Notes on a nanobody against a YchJ-like NTF2-like domain, mutation by mutation

The target is the YchJ-like middle NTF2-like domain-containing protein from an unclassified Gordonia.

Target sequence: MGNVMNTQQTYRCPCTSGLVFDDCCRPILTGHKRAVTAESLVRTRFCAHVVRDYDYLLQTWHPVTRPVTLDLPARRFWYWLDIDAVVGGGPQEDTGSVAYTAYRRDGQEHASISELAHLERYHGWWVYRSGEAMGD

Starting nanobody, numbered straight along the chain: QVQLVESGGGLVQAGGSLRLSCAASGSTFIMNVMGWYRQAPGKQRDFLAVITNRLKPFYADSVKGRFTISRDNAKNTAYLQMNSLKVEDTAVYYCAAAGPGRTELNYWGQGTQVTVSS

Predicted starting complex, target first:
Amino acid sequence: MGNVMNTQQTYRCPCTSGLVFDDCCRPILTGHKRAVTAESLVRTRFCAHVVRDYDYLLQTWHPVTRPVTLDLPARRFWYWLDIDAVVGGGPQEDTGSVAYTAYRRDGQEHASISELAHLERYHGWWVYRSGEAMGD
Amino acid sequence: QVQLVESGGGLVQAGGSLRLSCAASGSTFIMNVMGWYRQAPGKQRDFLAVITNRLKPFYADSVKGRFTISRDNAKNTAYLQMNSLKVEDTAVYYCAAAGPGRTELNYWGQGTQVTVSS
Repeated sequence: MGNVMNTQQTYRCPCTSGLVFDDCCRPILTGHKRAVTAESLVRTRFCAHVVRDYDYLLQTWHPVTRPVTLDLPARRFWYWLDIDAVVGGGPQEDTGSVAYTAYRRDGQEHASISELAHLERYHGWWVYRSGEAMGD
Repeated sequence: QVQLVESGGGLVQAGGSLRLSCAASGSTFIMNVMGWYRQAPGKQRDFLAVITNRLKPFYADSVKGRFTISRDNAKNTAYLQMNSLKVEDTAVYYCAAAGPGRTELNYWGQGTQVTVSS
């Protein structure tokens, strides 16, 4: 967070939306707002991976599919997210799917994953249920 | 202006195959995303597959392995190859698309009937 000014106010959202973090995912990640759409949840969970917010990832995971452990490798850094397609998941809907590609660096090596994420409302809150890898 | 026109529907026996086409006409640009849905009588519209303009496909779990989506960007046309068809695949199949820079599917075709007989 690099200079004399408060860079949190001008820091671009890690979800690569192009918006300032405080106007995008940060209020959702910190609990001041809820994700309104399935896409917004996907973007905020990506931010949680970037900042290594383990608790947010588990809290926004459907209890039925939540992993027993979540390992975030120390040398893995997520740096870019493309939303490839959005299927349902609007403000008035209870289910949705989001196709995305997330880019990471494992040390010096670049890699990406693509997933069709399935999201649904659990007690009124959007949560991640499951996903399918592209091409499988 | 943009119109999505489905073709290739019809009657087929269980275990058979069918290929649907969806042409986007009236567009000066290649569609960003093209995809397929279906709706059986009395049921909600089901998502099947989408494909990006970079030819990256995504499938619903229910059809993965049996259906293949593809597209020809020069023709602004998407295809759905449906193999190992079952009676429960009987539905009206809809094409949908998103315009340039959009990821939400906001253009819809009129649908084409697919009927799978046992």

Every structure and every binding outcome below was computed from modelled complexes of the two proteins; nothing was measured.

The I30T mutant — keeper; it is predicted to bind the target better, and it became the template. Position 30 is in CDR1 of the binder. Neither the original isoleucine nor the new threonine made any lasting contact with the target, so the contacts don't explain the gain. What changed chemically is that a greasy side chain gave way to a smaller, polar one.

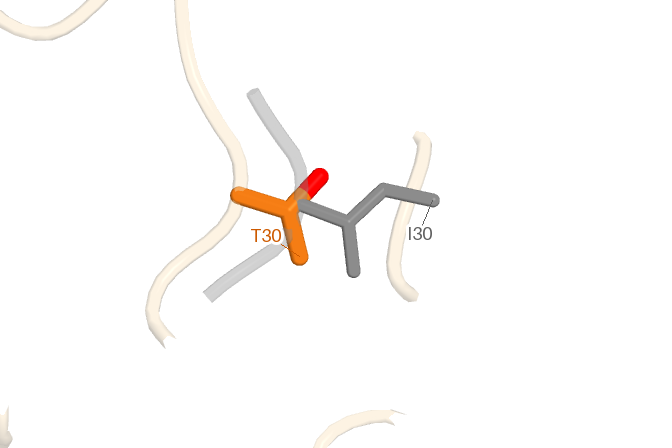
Close-up of I30T, with the old side chain in gray and the new one in orange; the target is colored blue, but none of its residues is close enough to be drawn. The close-ups each come from a single predicted structure, whose polar contacts are dashed; a bond that most other predictions lack is treated as absent in the text.

Here's the takeaway for V50G: predicted binding deteriorates, so the template stayed as it was. V50 is a CDR2 residue of the binder, and its side chain lightly touched the target's A85 and V87. Glycine has no side chain, and both touches vanished. Nearby, the binder's Y37 came away from V87, K56 lost its hydrogen bond to T101, and F58 moved off D84. K64 did pick up a salt bridge with E132, but that evidently didn't make up the difference. The likely reason is the lost hydrophobic contact at position 50.

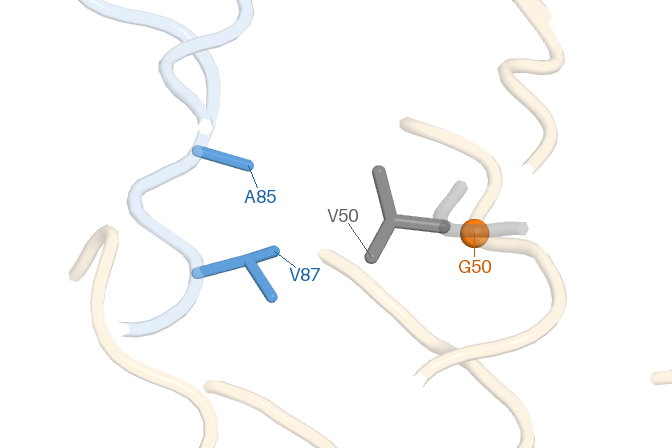
Close-up of V50G, with target residues A85 and V87 drawn.

So here's the deal with the E104F mutant: it is predicted to bind the target much worse, and it was dropped. In the template, CDR3 residue E104 lay against the target's V86, with its negative charge uncomfortably near that of E39. Phenylalanine removes the like-charge problem, yet the model could not settle on a trustworthy placement for the mutant, so there are no new contacts to read. One plausible reason is that the bulky ring didn't fit where the glutamate had been.

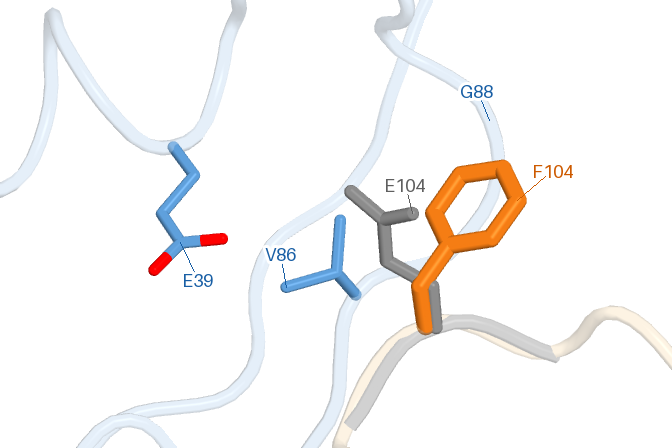
Close-up of E104F, with target residues E39, V86 and G88 drawn.

The T103W mutant — drop; it is predicted to bind the target far worse. T103, also in CDR3, sat against I83, D84 and A85 of the target, while its backbone hydrogen-bonded to the backbone of V86. With tryptophan there, the modelled complex had no reliable arrangement. Tryptophan is far larger than threonine, so crowding at this close-packed spot is the probable cause. The template kept its threonine.

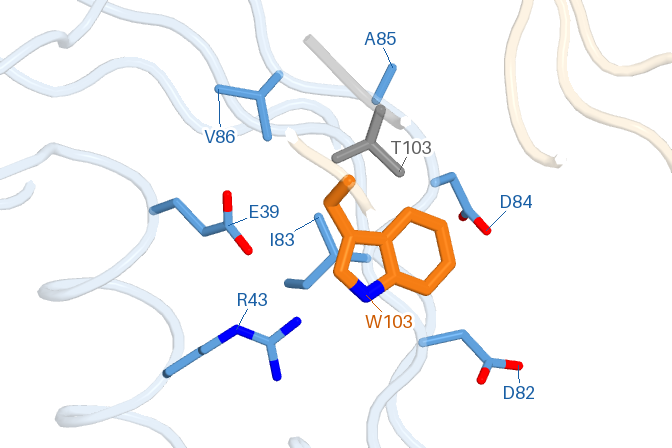
Close-up of T103W, with target residues E39, R43, D82, I83, D84, A85 and V86 drawn.

Here's the takeaway for V50I: binding is predicted to deteriorate, and the template kept V50. This is the CDR2 position already tried as glycine, now with a slightly larger side chain instead of none. Isoleucine still brushed A85, but it traded its touch on V87 for one on A99, and the binder's Y59 lost its contact with M134. Both residues are hydrophobic, so the small increase in size probably accounts for the loss.

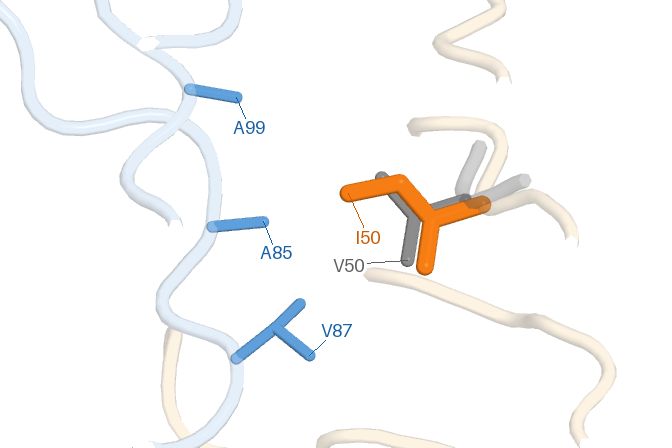
Close-up of V50I, with target residues A85, V87 and A99 drawn.

So here's the deal with the F58M mutant: it is predicted to bind the target much worse, so F58 stayed. This CDR2 phenylalanine had the broadest reach in the template's interface, lying against D84, A99, S114, E115, L116 and M134 of the target. Methionine is also hydrophobic and fairly long, but it is flexible and has no ring. The model gave no dependable pose for it. The inference is that a rigid aromatic ring matters here, not just greasiness.

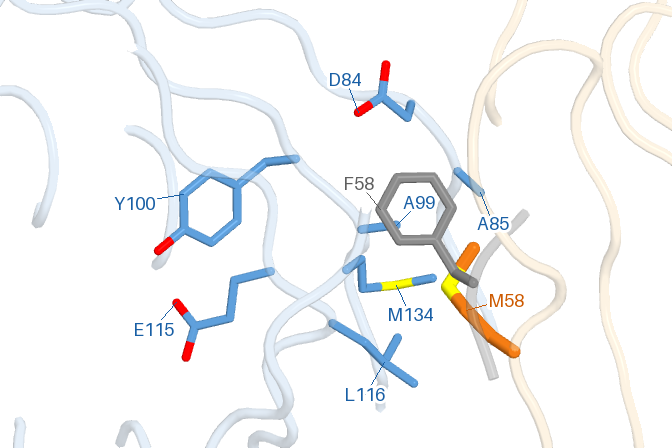
Close-up of F58M, with target residues D84, A85, A99, Y100, E115, L116 and M134 drawn.

The E104D mutant — no gain, no loss; predicted binding was about the same, and the template was left alone. Aspartate keeps the negative charge of glutamate at this CDR3 position on a shorter side chain. Its contact with the target's V86 thinned to a light touch, and the close approach to E39 was no longer seen. Elsewhere, the binder's Y59 let go of M134. Perhaps less like-charge strain offset the weaker contact.

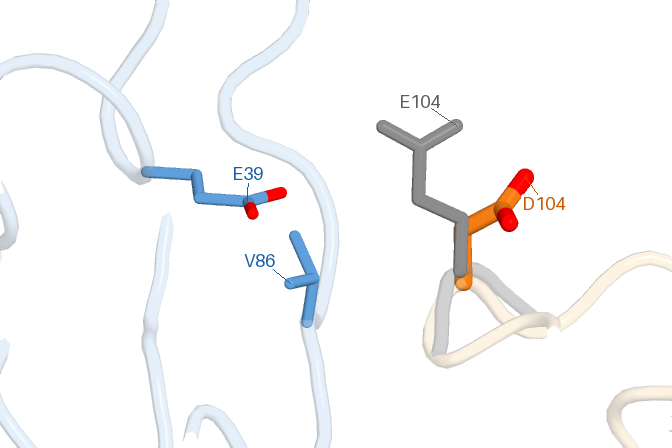
Close-up of E104D, with target residues E39 and V86 drawn.

Here's the takeaway for F58V: predicted binding deteriorates badly, and the mutation was not kept. Valine is hydrophobic like the CDR2 phenylalanine it replaced, but much smaller and without a ring. F58 had spanned target residues from D84 and A99 across to E115 and M134, and a side chain as short as valine probably can't cover that area. The model found no convincing placement for the mutant, so its actual contacts can't be compared.

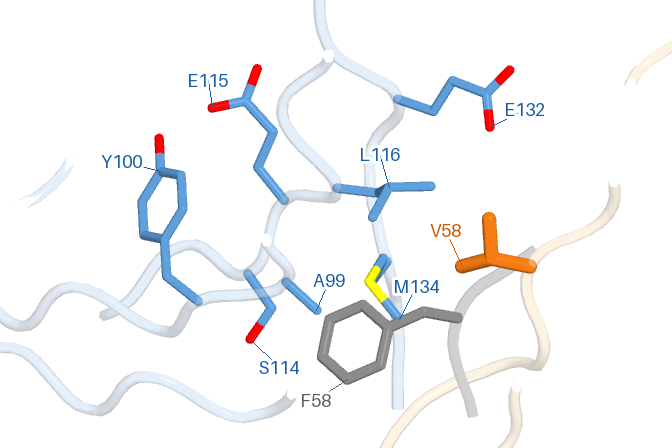
Close-up of F58V, with target residues A99, Y100, S114, E115, L116, E132 and M134 drawn.

So here's the deal with the V50W mutant: it is predicted to bind the target far worse, and V50 was retained. The template's valine, in CDR2, made only light contact with A85 and V87 of the target. Tryptophan offers much more hydrophobic surface, but it needs much more room, and the model could not place the mutant with any confidence. Overcrowding is the likely reason, in line with the smaller loss seen when isoleucine was put here.

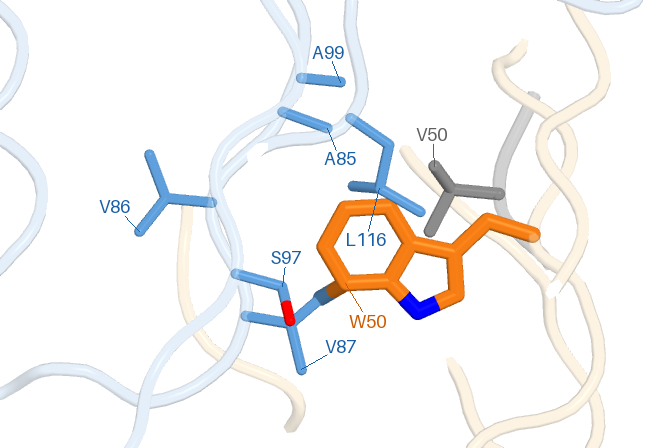
Close-up of V50W, with target residues A85, V86, V87, S97, A99 and L116 drawn.

The E104R mutant — keeper; it is predicted to bind the target better, and it became the new template. At this CDR3 position, arginine kept the contact with the target's V86 and added a hydrogen bond from its side chain to the backbone of G88. The neighboring L105 also formed a backbone-to-backbone hydrogen bond with V86. There was a cost: T103 came off I83 and A85. Swapping a negative charge for a positive one near the target's acidic E39 probably helped.

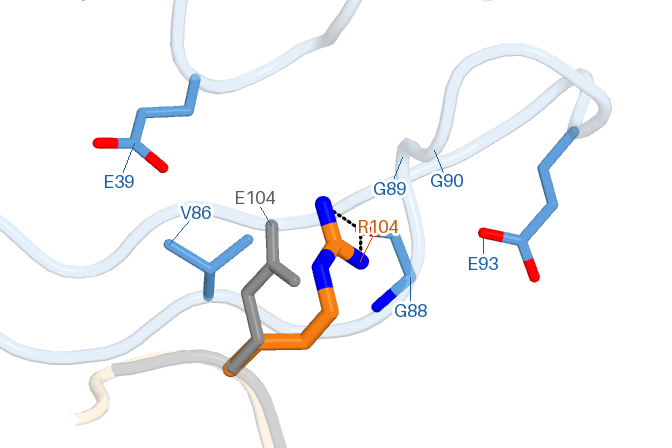
Close-up of E104R, with target residues E39, V86, G88, G89, G90 and E93 drawn.

Here's the takeaway for V33W+T103A: predicted binding deteriorates sharply, and neither mutation was carried forward. V33, in CDR1, rested against the target's A85. T103, in CDR3, touched D84 and shared a backbone hydrogen bond with V86. The double mutant enlarged the first side chain and trimmed the second, and no credible pose came out. Tryptophan's bulk is one possible culprit, but the two changes were made together, so the blame can't be divided.

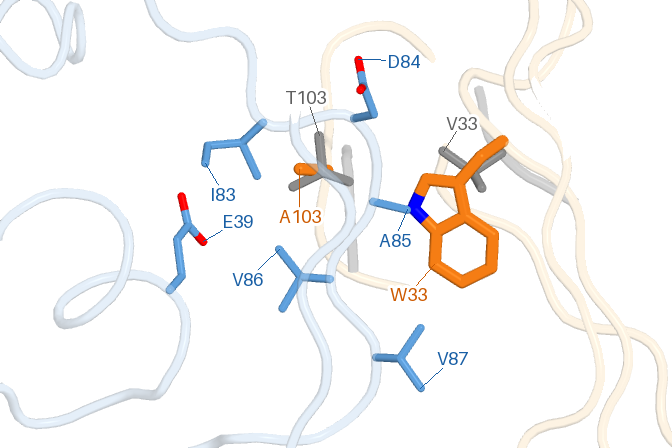
Close-up of V33W+T103A, with target residues E39, I83, D84, A85, V86 and V87 drawn.

So here's the deal with the F58N mutant: it is predicted to bind the target much worse, and the template stayed put. Asparagine is small and polar where the CDR2 phenylalanine is large and greasy. In the template, F58 lay against D84, A99, S114, E115 and M134 of the target. Asparagine probably can't replace that hydrophobic contact, and the modelled complex was too uncertain to show what it did instead.

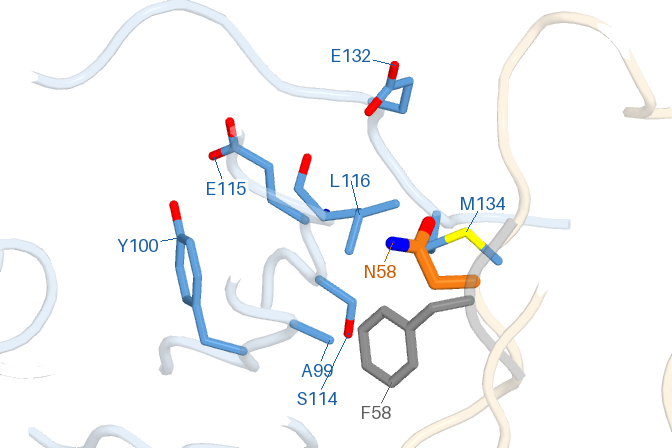
Close-up of F58N, laid onto the earlier design's pose, with target residues A99, Y100, S114, E115, L116, E132 and M134 drawn.

The K56E mutant — drop; it is predicted to bind the target far worse. K56, in CDR2, was hydrogen-bonded to T101 and S114 of the target. Glutamate reverses the charge, and the target has acidic residues in this area, D84 and E115 among them, so repulsion is a reasonable guess. The model offered no reliable pose to confirm it. The template kept its lysine.

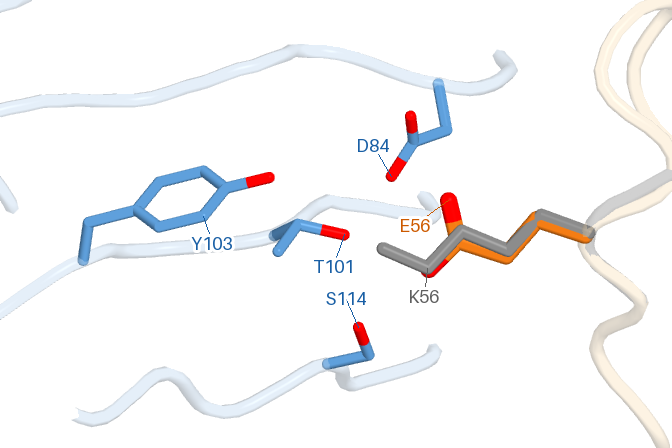
Close-up of K56E, laid onto the earlier design's pose, with target residues D84, T101, Y103 and S114 drawn.

Here's the takeaway for F58L: predicted binding deteriorates markedly, and F58 stayed in the template. Leucine is a sizeable hydrophobic residue, so this was a fairly mild change at the CDR2 position that covers D84, A99, S114, E115 and M134 of the target. Even so, the model gave no firm placement. Since leucine lacks only the flat aromatic surface and some size, those are the likeliest things missing.

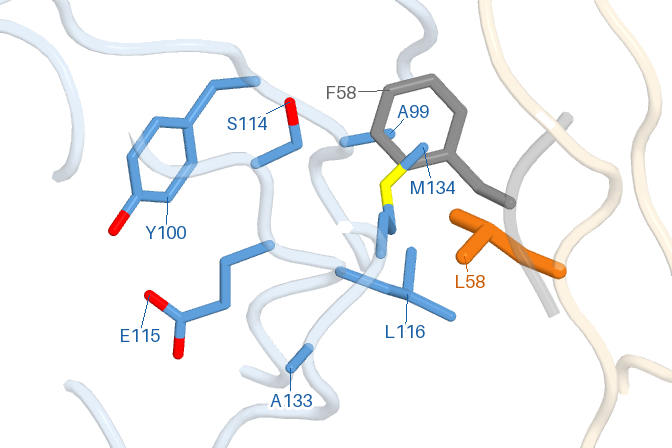
Close-up of F58L, with target residues A99, Y100, S114, E115, L116, A133 and M134 drawn.

So here's the deal with the R104Y mutant: it is predicted to bind the target worse, so R104 was kept. On paper, tyrosine at this CDR3 position looked busy: it lay against V86 and G88 and hydrogen-bonded to E93, while T103 regained I83 and A85. What went missing was arginine's hydrogen bond to the backbone of G88, along with its positive charge. Losing that charge near acidic E39 and E93 may be the reason, but the contact list alone wouldn't have foretold it.

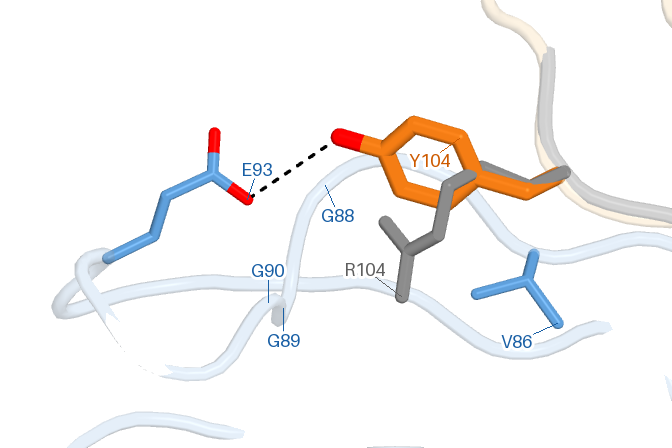
Close-up of R104Y, with target residues V86, G88, G89, G90 and E93 drawn.

The F29D+P57Q mutant — keeper; it is predicted to bind the target better, and both mutations joined the template. Position 29, in CDR1, had no lasting contact with the target before or after. Position 57, in CDR2, grazed M134 both times. Elsewhere, the binder's L105 moved onto V87 while F47 moved off it, which looks like an even trade. The contacts don't explain the gain, and nothing here separates one mutation's effect from the other's.

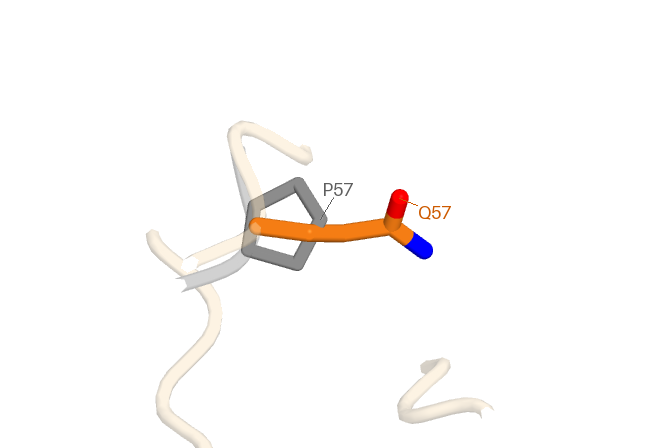
Close-up of P57Q, with no target residue close enough to be drawn.

Here's the takeaway for V33A: predicted binding improves, and the mutation was carried forward. Alanine at this CDR1 position only skimmed D84 and A85 of the target, where valine had sat more firmly on A85. But around it F47 returned to V87, V50 settled onto A85, and T52 reached D84. T103 lost D84 and L105 lost V87 in exchange. A smaller side chain may have let its neighbors sit closer.

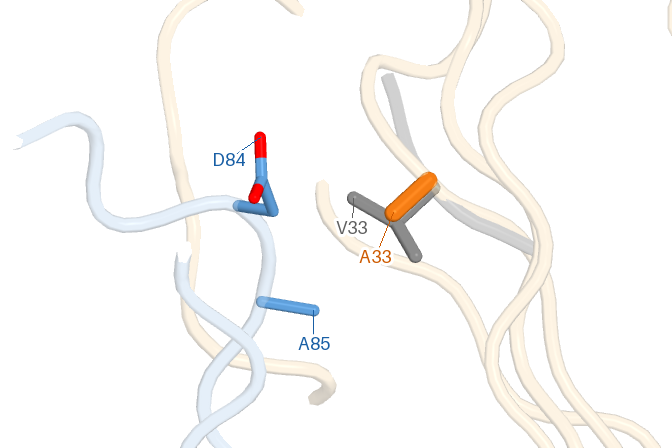
Close-up of V33A, with target residues D84 and A85 drawn.

The best design overall is therefore the one carrying F29D, I30T, V33A, P57Q and E104R, predicted to bind far better than the starting nanobody.

Final nanobody: QVQLVESGGGLVQAGGSLRLSCAASGSTDTMNAMGWYRQAPGKQRDFLAVITNRLKQFYADSVKGRFTISRDNAKNTAYLQMNSLKVEDTAVYYCAAAGPGRTRLNYWGQGTQVTVSS

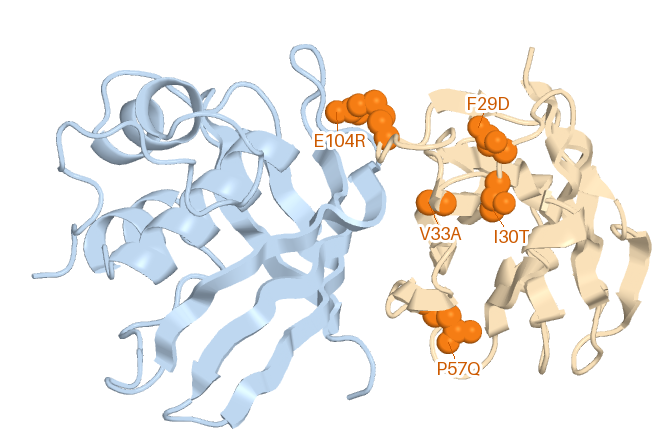
The whole final complex, with the target in pale blue, the binder in pale orange, and the side chains that differ from the start as orange spheres.

So what does this target want from a binder? The predictions favor a phenylalanine at 58 above all: methionine, leucine, valine and asparagine all cost a lot, so keep a large aromatic side chain over A99, S114 and E115. At 50, they favor a mid-sized hydrophobic residue. Valine beat glycine, isoleucine and tryptophan, so avoid both emptying the spot and overfilling it.

At 104, go for a long, positively charged side chain that can reach the backbone of G88. Acidic residues were tolerated but gained nothing, and aromatics did worse than what they replaced. At 56, keep the lysine that hydrogen-bonds to T101, and avoid a negative charge. At 103, threonine is the safe choice: tryptophan failed in the model, while alanine was tried only alongside V33W and remains unresolved. At 33, small looks better than medium, with tryptophan under suspicion for the same reason.

Y37, F47, D61 and K64 also contact the target but were never varied, so their importance is untested. The changes at 29, 30 and 57 came with predicted gains that the contacts can't account for, and 29 and 57 were only changed together. Treat those as leads, not rules.